# A nanobody against a DUF1330 protein

The surface this nanobody covers is largely helical. On the target, a DUF1330 domain-containing protein from Pseudomonadota, it combines greasy side chains with charged ones and extends onto neighboring strands. All structures and binding effects here are computed, and none of these binders has been made or tested.

Target: MGTTEYSREALEAVAETLAEEGPVYMINMVRYRAEADYGEERDLPACSGREAYFERYAPAFAKVAQGEDYSVFFVGNVRGMLASENGESWDDVVIVRYSAFSALRRILESEAYKSEAAPHRGAALADWRFIATTSPFTAG

Starting nanobody: QVQLVESGGGLVQPGGRLRLSCAASGFTTDSPFMQWYRQSPGTERELVAAIFAPFNYIDYGDSVKGRFTISRDNAKTTVYLEMNSLKPEDTATYYCSASDGDKKYWGRGTQVTVSS

The two are predicted to dock like this:
Amino acid sequence: MGTTEYSREALEAVAETLAEEGPVYMINMVRYRAEADYGEERDLPACSGREAYFERYAPAFAKVAQGEDYSVFFVGNVRGMLASENGESWDDVVIVRYSAFSALRRILESEAYKSEAAPHRGAALADWRFIATTSPFTAG
Amino acid sequence: QVQLVESGGGLVQPGGRLRLSCAASGFTTDSPFMQWYRQSPGTERELVAAIFAPFNYIDYGDSVKGRFTISRDNAKTTVYLEMNSLKPEDTATYYCSASDGDKKYWGRGTQVTVSS
Repeated sequence: MGTTEYSREALEAVAETLAEEGPVYMINMVRYRAEADYGEERDLPACSGREAYFERYAPAFAKVAQGEDYSVFFVGNVRGMLASENGESWDDVVIVRYSAFSALRRILESEAYKSEAAPHRGAALADWRFIATTSPFTAG
Repeated sequence: QVQLVESGGGLVQPGGRLRLSCAASGFTTDSPFMQWYRQSPGTERELVAAIFAPFNYIDYGDSVKGRFTISRDNAKTTVYLEMNSLKPEDTATYYCSASDGDKKYWGRGTQVTVSS
């Protein structure tokens, strides 16, 4: 019962609030499916959600995002939840820095992302938080 | 045509070291997700190490953390596995693997034997 799709309305609202050009740090909190689930859309060898995320989604994303100014800022394996809702769990935190929110938007809205990368993300993840942040330490 | 060619395997004493290489060619991207696996007879293959250069991502299997180091050649799609403090339990066929979109490719493997 998780969220694996971002909201277009939220994307537009964030784009309006980040009118100034500047780095955006996108925080991804992810929980993987035990087994990747492509439904009937794709006939791929079975693998875990984590395998689909790193072995299929990450390369597809990198290919689609080629030419955009981004970098993976941090990848962390979650070792415990010291304060959380009952039953809440996450597997990894991935933080990606984009030079501007518009760079992310161009990637997400591209046909290549939708056809080549997004299906792997949907197959890999049981739950996802996709959080736009800016850093006061880099604004100065 | 995708090709993965492993090299550097051999016979080594316990406590010794080896460096494995995996030369990759024929990919449509210069950034496949690269892994080392190993398998002993009668066992399932085991992830040893992974590297994905666009993300500066590196990961290791628990049994080799602190002893093995994965790296890559920035000029070519060549991945290395530096194996230190080798133990008899590390004896296995080591396979290079590369993932490029929805395809996964395997090398033929290279034998590492650590004799006590």

Residues are numbered sequentially along each chain, not by an antibody scheme. Each variant is built on the running best and compared with it.

## CDR2 and the target helix

Binder F52 rests on target A58, P59 and A62. What does F52→S do to predicted affinity? It lowers it sharply, and the starting design stays. No reliable pose emerges, probably because a small polar serine cannot cover this nonpolar patch.

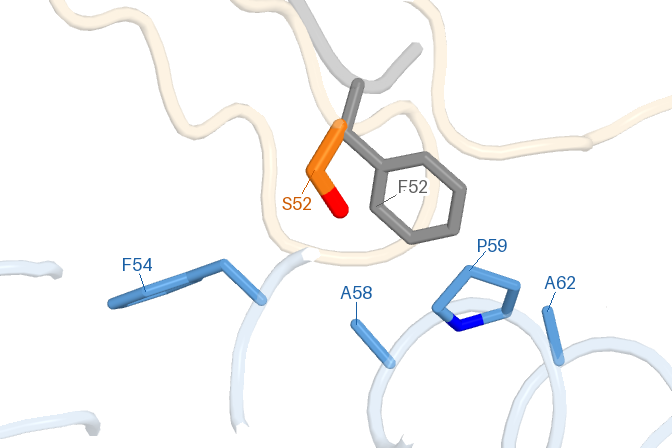
Binder F52→S beside target A58, P59 and A62, with old side chains gray, new ones orange and target residues blue. Only one of the repeated predictions is pictured each time, with dashes for its possible hydrogen bonds; the text goes by what most predictions agree on, which may be fewer bonds.

Binder F55 contacts target A58, F61, Y70 and V72. With F55→W, would predicted binding get stronger? Yes, and this becomes the running best. Tryptophan keeps target A58 and V72 but trades F61 and Y70 for Y53 and F54. Its larger ring likely fills the site better. Binder D102 also gains a salt bridge to target R42 and a hydrogen bond to H120.

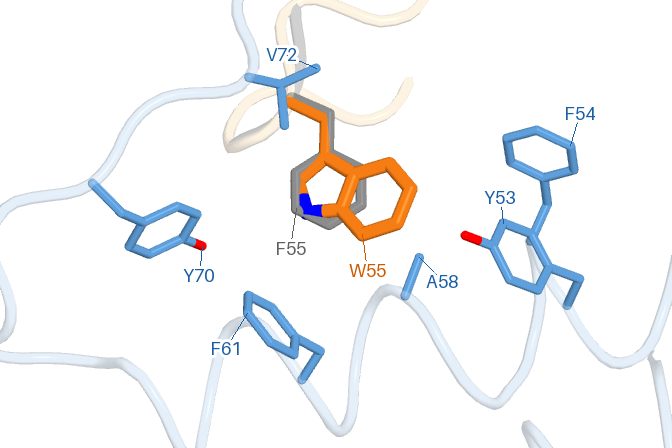
Binder F55→W among target Y53, F54, A58, F61, Y70 and V72.

Binder T28 grazes target K63, F52 covers its patch, and P54 meets target A62. Is predicted binding lost with T28→N, F52→Y and P54→K? Yes, heavily, so none is kept. The pose shifts, and the tyrosine retains only target A58. New polar contacts with target R50 apparently cannot offset losses there and at E55, R42 and L44.

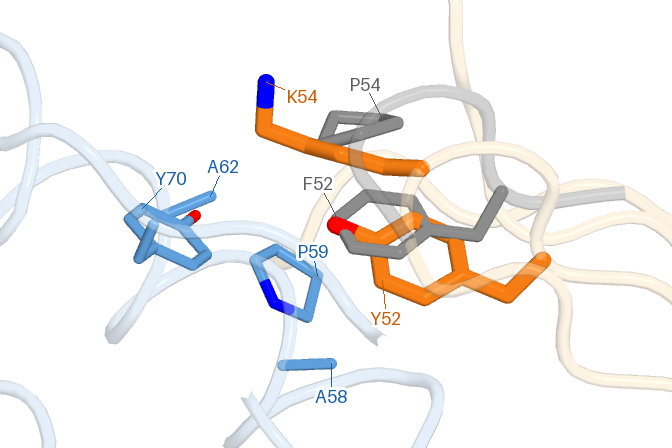
Binder F52→Y and P54→K near target A58, P59 and A62.

Binder Y57 lies against target F54 and V75, while G101 brushes E55, R56 and P59. What do Y57→E and G101→L, together with F52→K on the helix patch, do to modelled affinity? It plunges, and we drop all three. The complex cannot be placed with confidence. Replacing two rings with charges on nonpolar surface is a plausible cause.

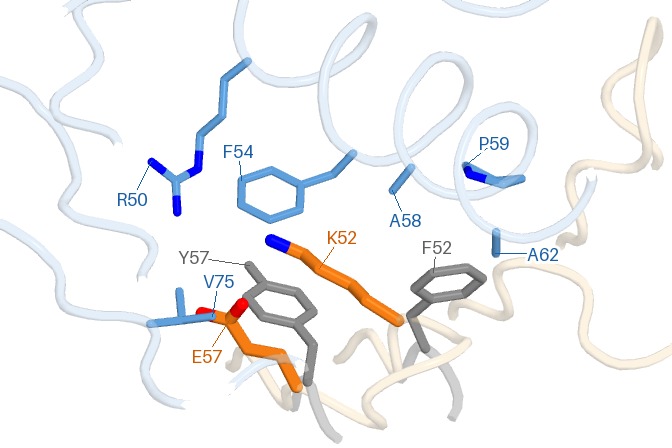
Binder Y57→E and F52→K, overlaid on the earlier pose, near target F54, A58, P59, A62 and V75.

Binder K104 forms a salt bridge with target E55. Would K104→R, plus P54→L and Y57→D at the contacts we just met, strengthen predicted binding? No, it weakens greatly, and the variant is discarded without a dependable pose. Aspartate seems a poor partner for target F54 and V75, though we cannot separate the three effects.

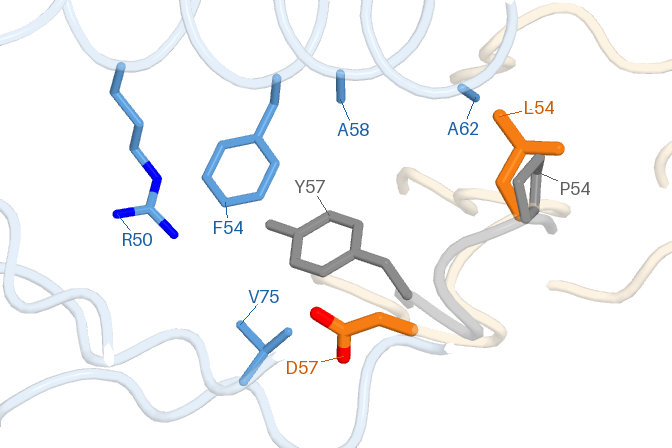
Binder Y57→D and P54→L, overlaid on the earlier pose, near target F54, A62 and V75.

## CDR1 and CDR3

Binder P32, D100 and K103 make no lasting target contact. Is predicted binding lost with P32→I, D100→N and K103→D? No, it is gained, and all three enter the running best. Only N100 reaches the target, lightly, at E55 and P59. Binder S31 now settles against target A62 and K63, while D102 leaves L44. The loops may sit differently, but no single mutation can take the credit.

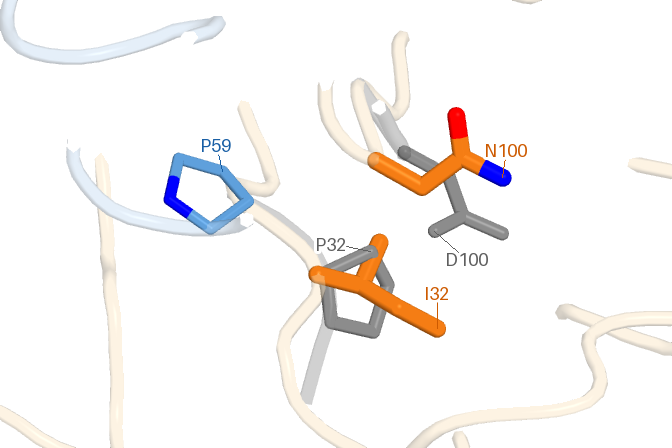
Binder D100→N and P32→I, with target P59.

Binder F33 contacts target F54 and E55, S99 also meets E55, and G101 skims the helix and H120. What do F33→Y, S99→D and G101→M do to expected affinity? They cut it severely, so we keep none. No convincing complex forms. Aspartate may repel target E55, and methionine may crowd the space beside the helix.

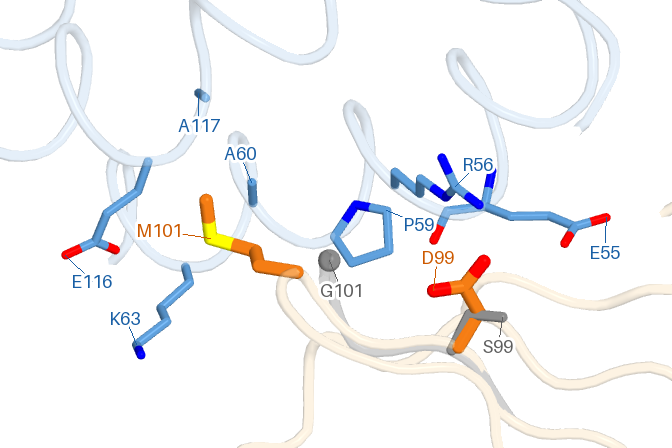
Binder G101→M and S99→D, overlaid on the earlier pose, near target E55, R56, P59 and A60.

Binder S31 lies against target P59, A62 and K63, G101 makes only glancing contacts, and D103 has no steady partner. Would S31→A, G101→A and D103→E strengthen predicted binding? Yes, and the trio joins the running best. A101 nestles against target A60 and H120, although A31 touches more lightly and binder D102 loses its bonds to R42 and H120. The methyl at 101 may fill a small gap, but its effect is not isolated.

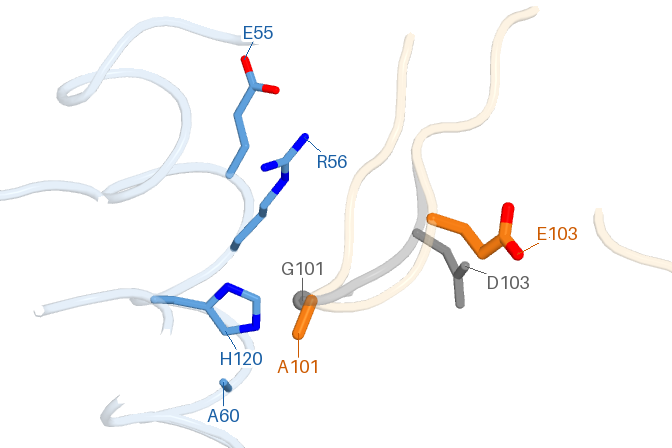
Binder G101→A and D103→E, with target E55, R56, A60 and H120.

## The aromatic residues of CDR2

Binder W55 spans target Y53, F54, A58 and V72. Is predicted binding lost with W55→L? Yes, it declines steeply, and tryptophan stays. Leucine holds only target V72, and binder P54 loses A62. Being hydrophobic seems insufficient here: the site appears to need a broad ring.

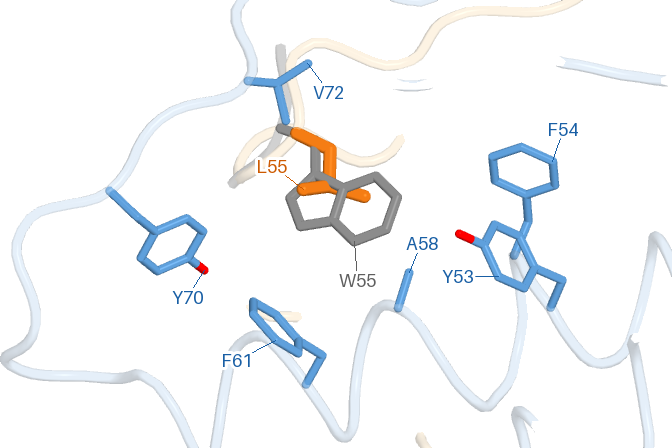
Binder W55→L among target Y53, F54, A58 and V72.

Binder F52 and Y57 still cover their nonpolar patches, and S99 adjoins target E55. What do F52→N, Y57→A and S99→F do to computed affinity? It falls drastically, and the running best stands. The pose is unresolved. Two rings vanish from the interface while another enters where there may be no room.

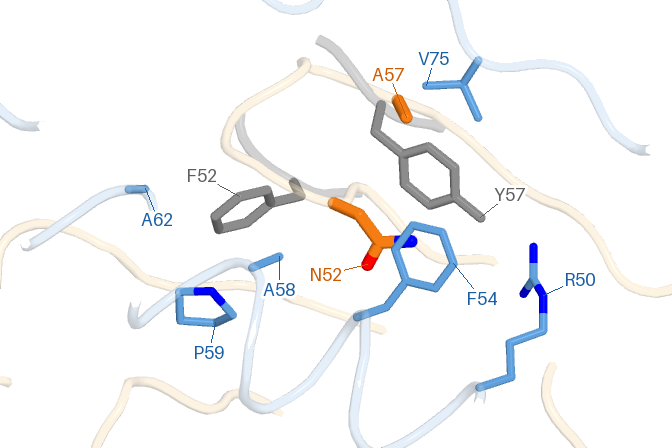
Binder F52→N and Y57→A, overlaid on the earlier pose, near target F54, A58, P59, A62 and V75.

## Around target E55 and R50

Binder Q35 hydrogen-bonds to target E55, S99 sits against that same glutamate, and D59 just reaches target R50. Would Q35→W, D59→N and S99→T strengthen predicted binding? No, it weakens greatly, and all are rejected. W35 preserves the hydrogen bond, and binder W55 even adds target Y57 and F61. However, N59 loses target R50, T99 loosens from E55, and binder A101 leaves H120. Crowding around the glutamate is one possible explanation.

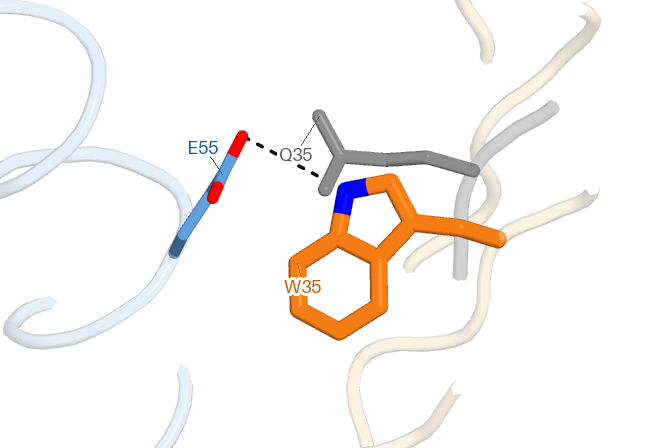
Binder Q35→W beside target E55.

Binder A31 brushes target P59, A62 and K63, Y57 covers F54 and V75, and D59 lies near R50. Is predicted binding lost with A31→L, Y57→L and D59→E? Yes, by a wide margin, so we move on without them. There is no trustworthy pose to inspect. Losing the ring at 57 may matter even with a greasy replacement.

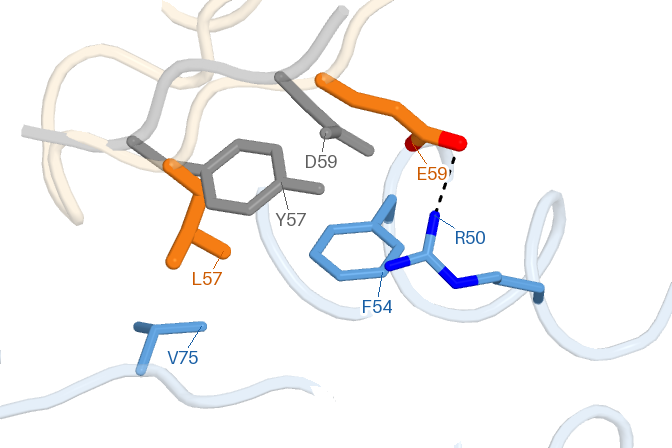
Binder Y57→L and D59→E near target R50, F54 and V75.

Binder N100 skims target E55, R56 and P59, while D59 and S99 sit as before. What do D59→E, S99→A and N100→K do to predicted affinity? They lower it, and are not kept. E59 gains a salt bridge to target R50, A99 still meets E55, and K100 touches only lightly. Binder D102 regains target L44, but A101 loses H120. These mixed contacts do not clearly explain the decline, and a new salt bridge guarantees nothing.

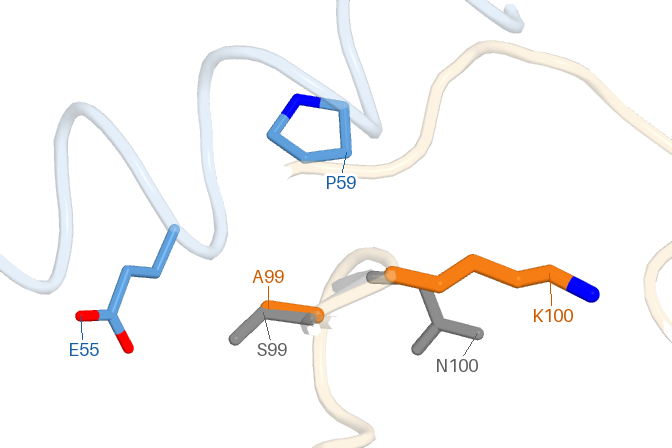
Binder S99→A and N100→K beside target E55 and P59.

Would N100→D alone, at that lightly touching binder position, strengthen predicted binding? No, it stays about the same, and we retain N100. Aspartate makes the same faint contacts. Binder K104 adds contact with target E55, while A101 loses H120. This suggests the earlier D100→N contributed little by itself.

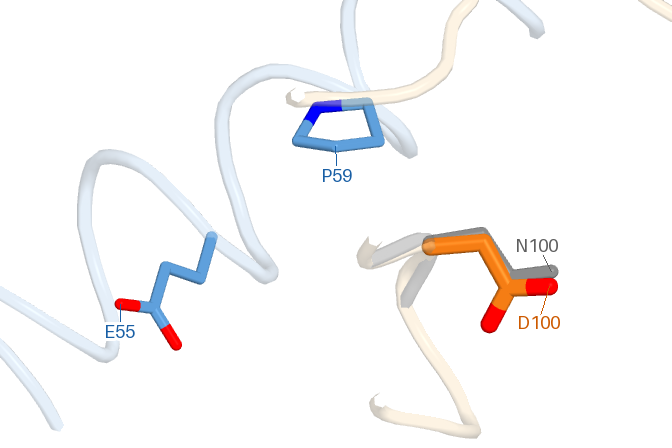
Binder N100→D beside target E55 and P59.

Binder W55 occupies its aromatic site, with S99 and N100 over by target E55. Is predicted binding lost with W55→Y, S99→G and N100→M? Yes, it drops markedly, and the running best is unchanged. The model finds no secure placement. A smaller ring and a more flexible CDR3 could both contribute.

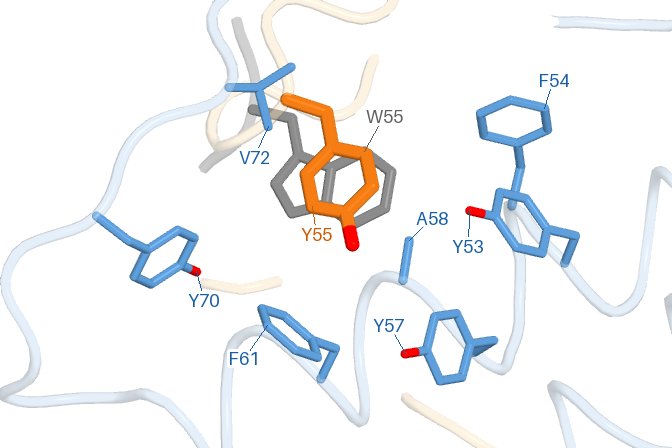
Binder W55→Y among target Y53, F54, A58 and V72.

## The whole interface

The best design carries S31→A, P32→I, F55→W, D100→N, G101→A and K103→E. It has a confidently modelled interface and is predicted to bind far better than the start.

Final nanobody: QVQLVESGGGLVQPGGRLRLSCAASGFTTDAIFMQWYRQSPGTERELVAAIFAPWNYIDYGDSVKGRFTISRDNAKTTVYLEMNSLKPEDTATYYCSASNADEKYWGRGTQVTVSS

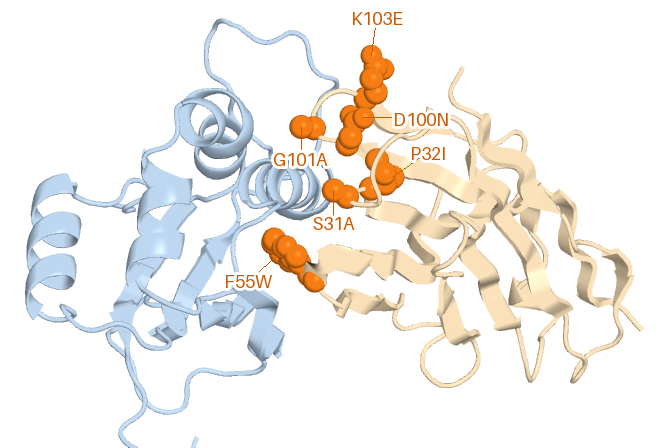
The final complex, with the target pale blue, the binder pale orange and side chains that differ from the start as orange spheres.

What does this target want? The predictions favor aromatic cover from CDR2. Single mutations give the clearest evidence: binder F52 over target A58, P59 and A62, and W55 against Y53, F54, A58 and V72. Binder F33 and Y57 add rings against target F54, and P54 meets A62, though these positions change only in combinations.

Around target E55, the predictions favor binder Q35 as a hydrogen-bond donor, K104 as a countercharge and a small serine at 99. Alanine at binder 101 fits against target A60 and H120, while 100 accepts asparagine or aspartate.

Avoid serine at binder 52 and leucine at 55. More tentatively, avoid putting charges on the nonpolar patches, removing the ring at 57, or adding bulk at 35, 99 and 101.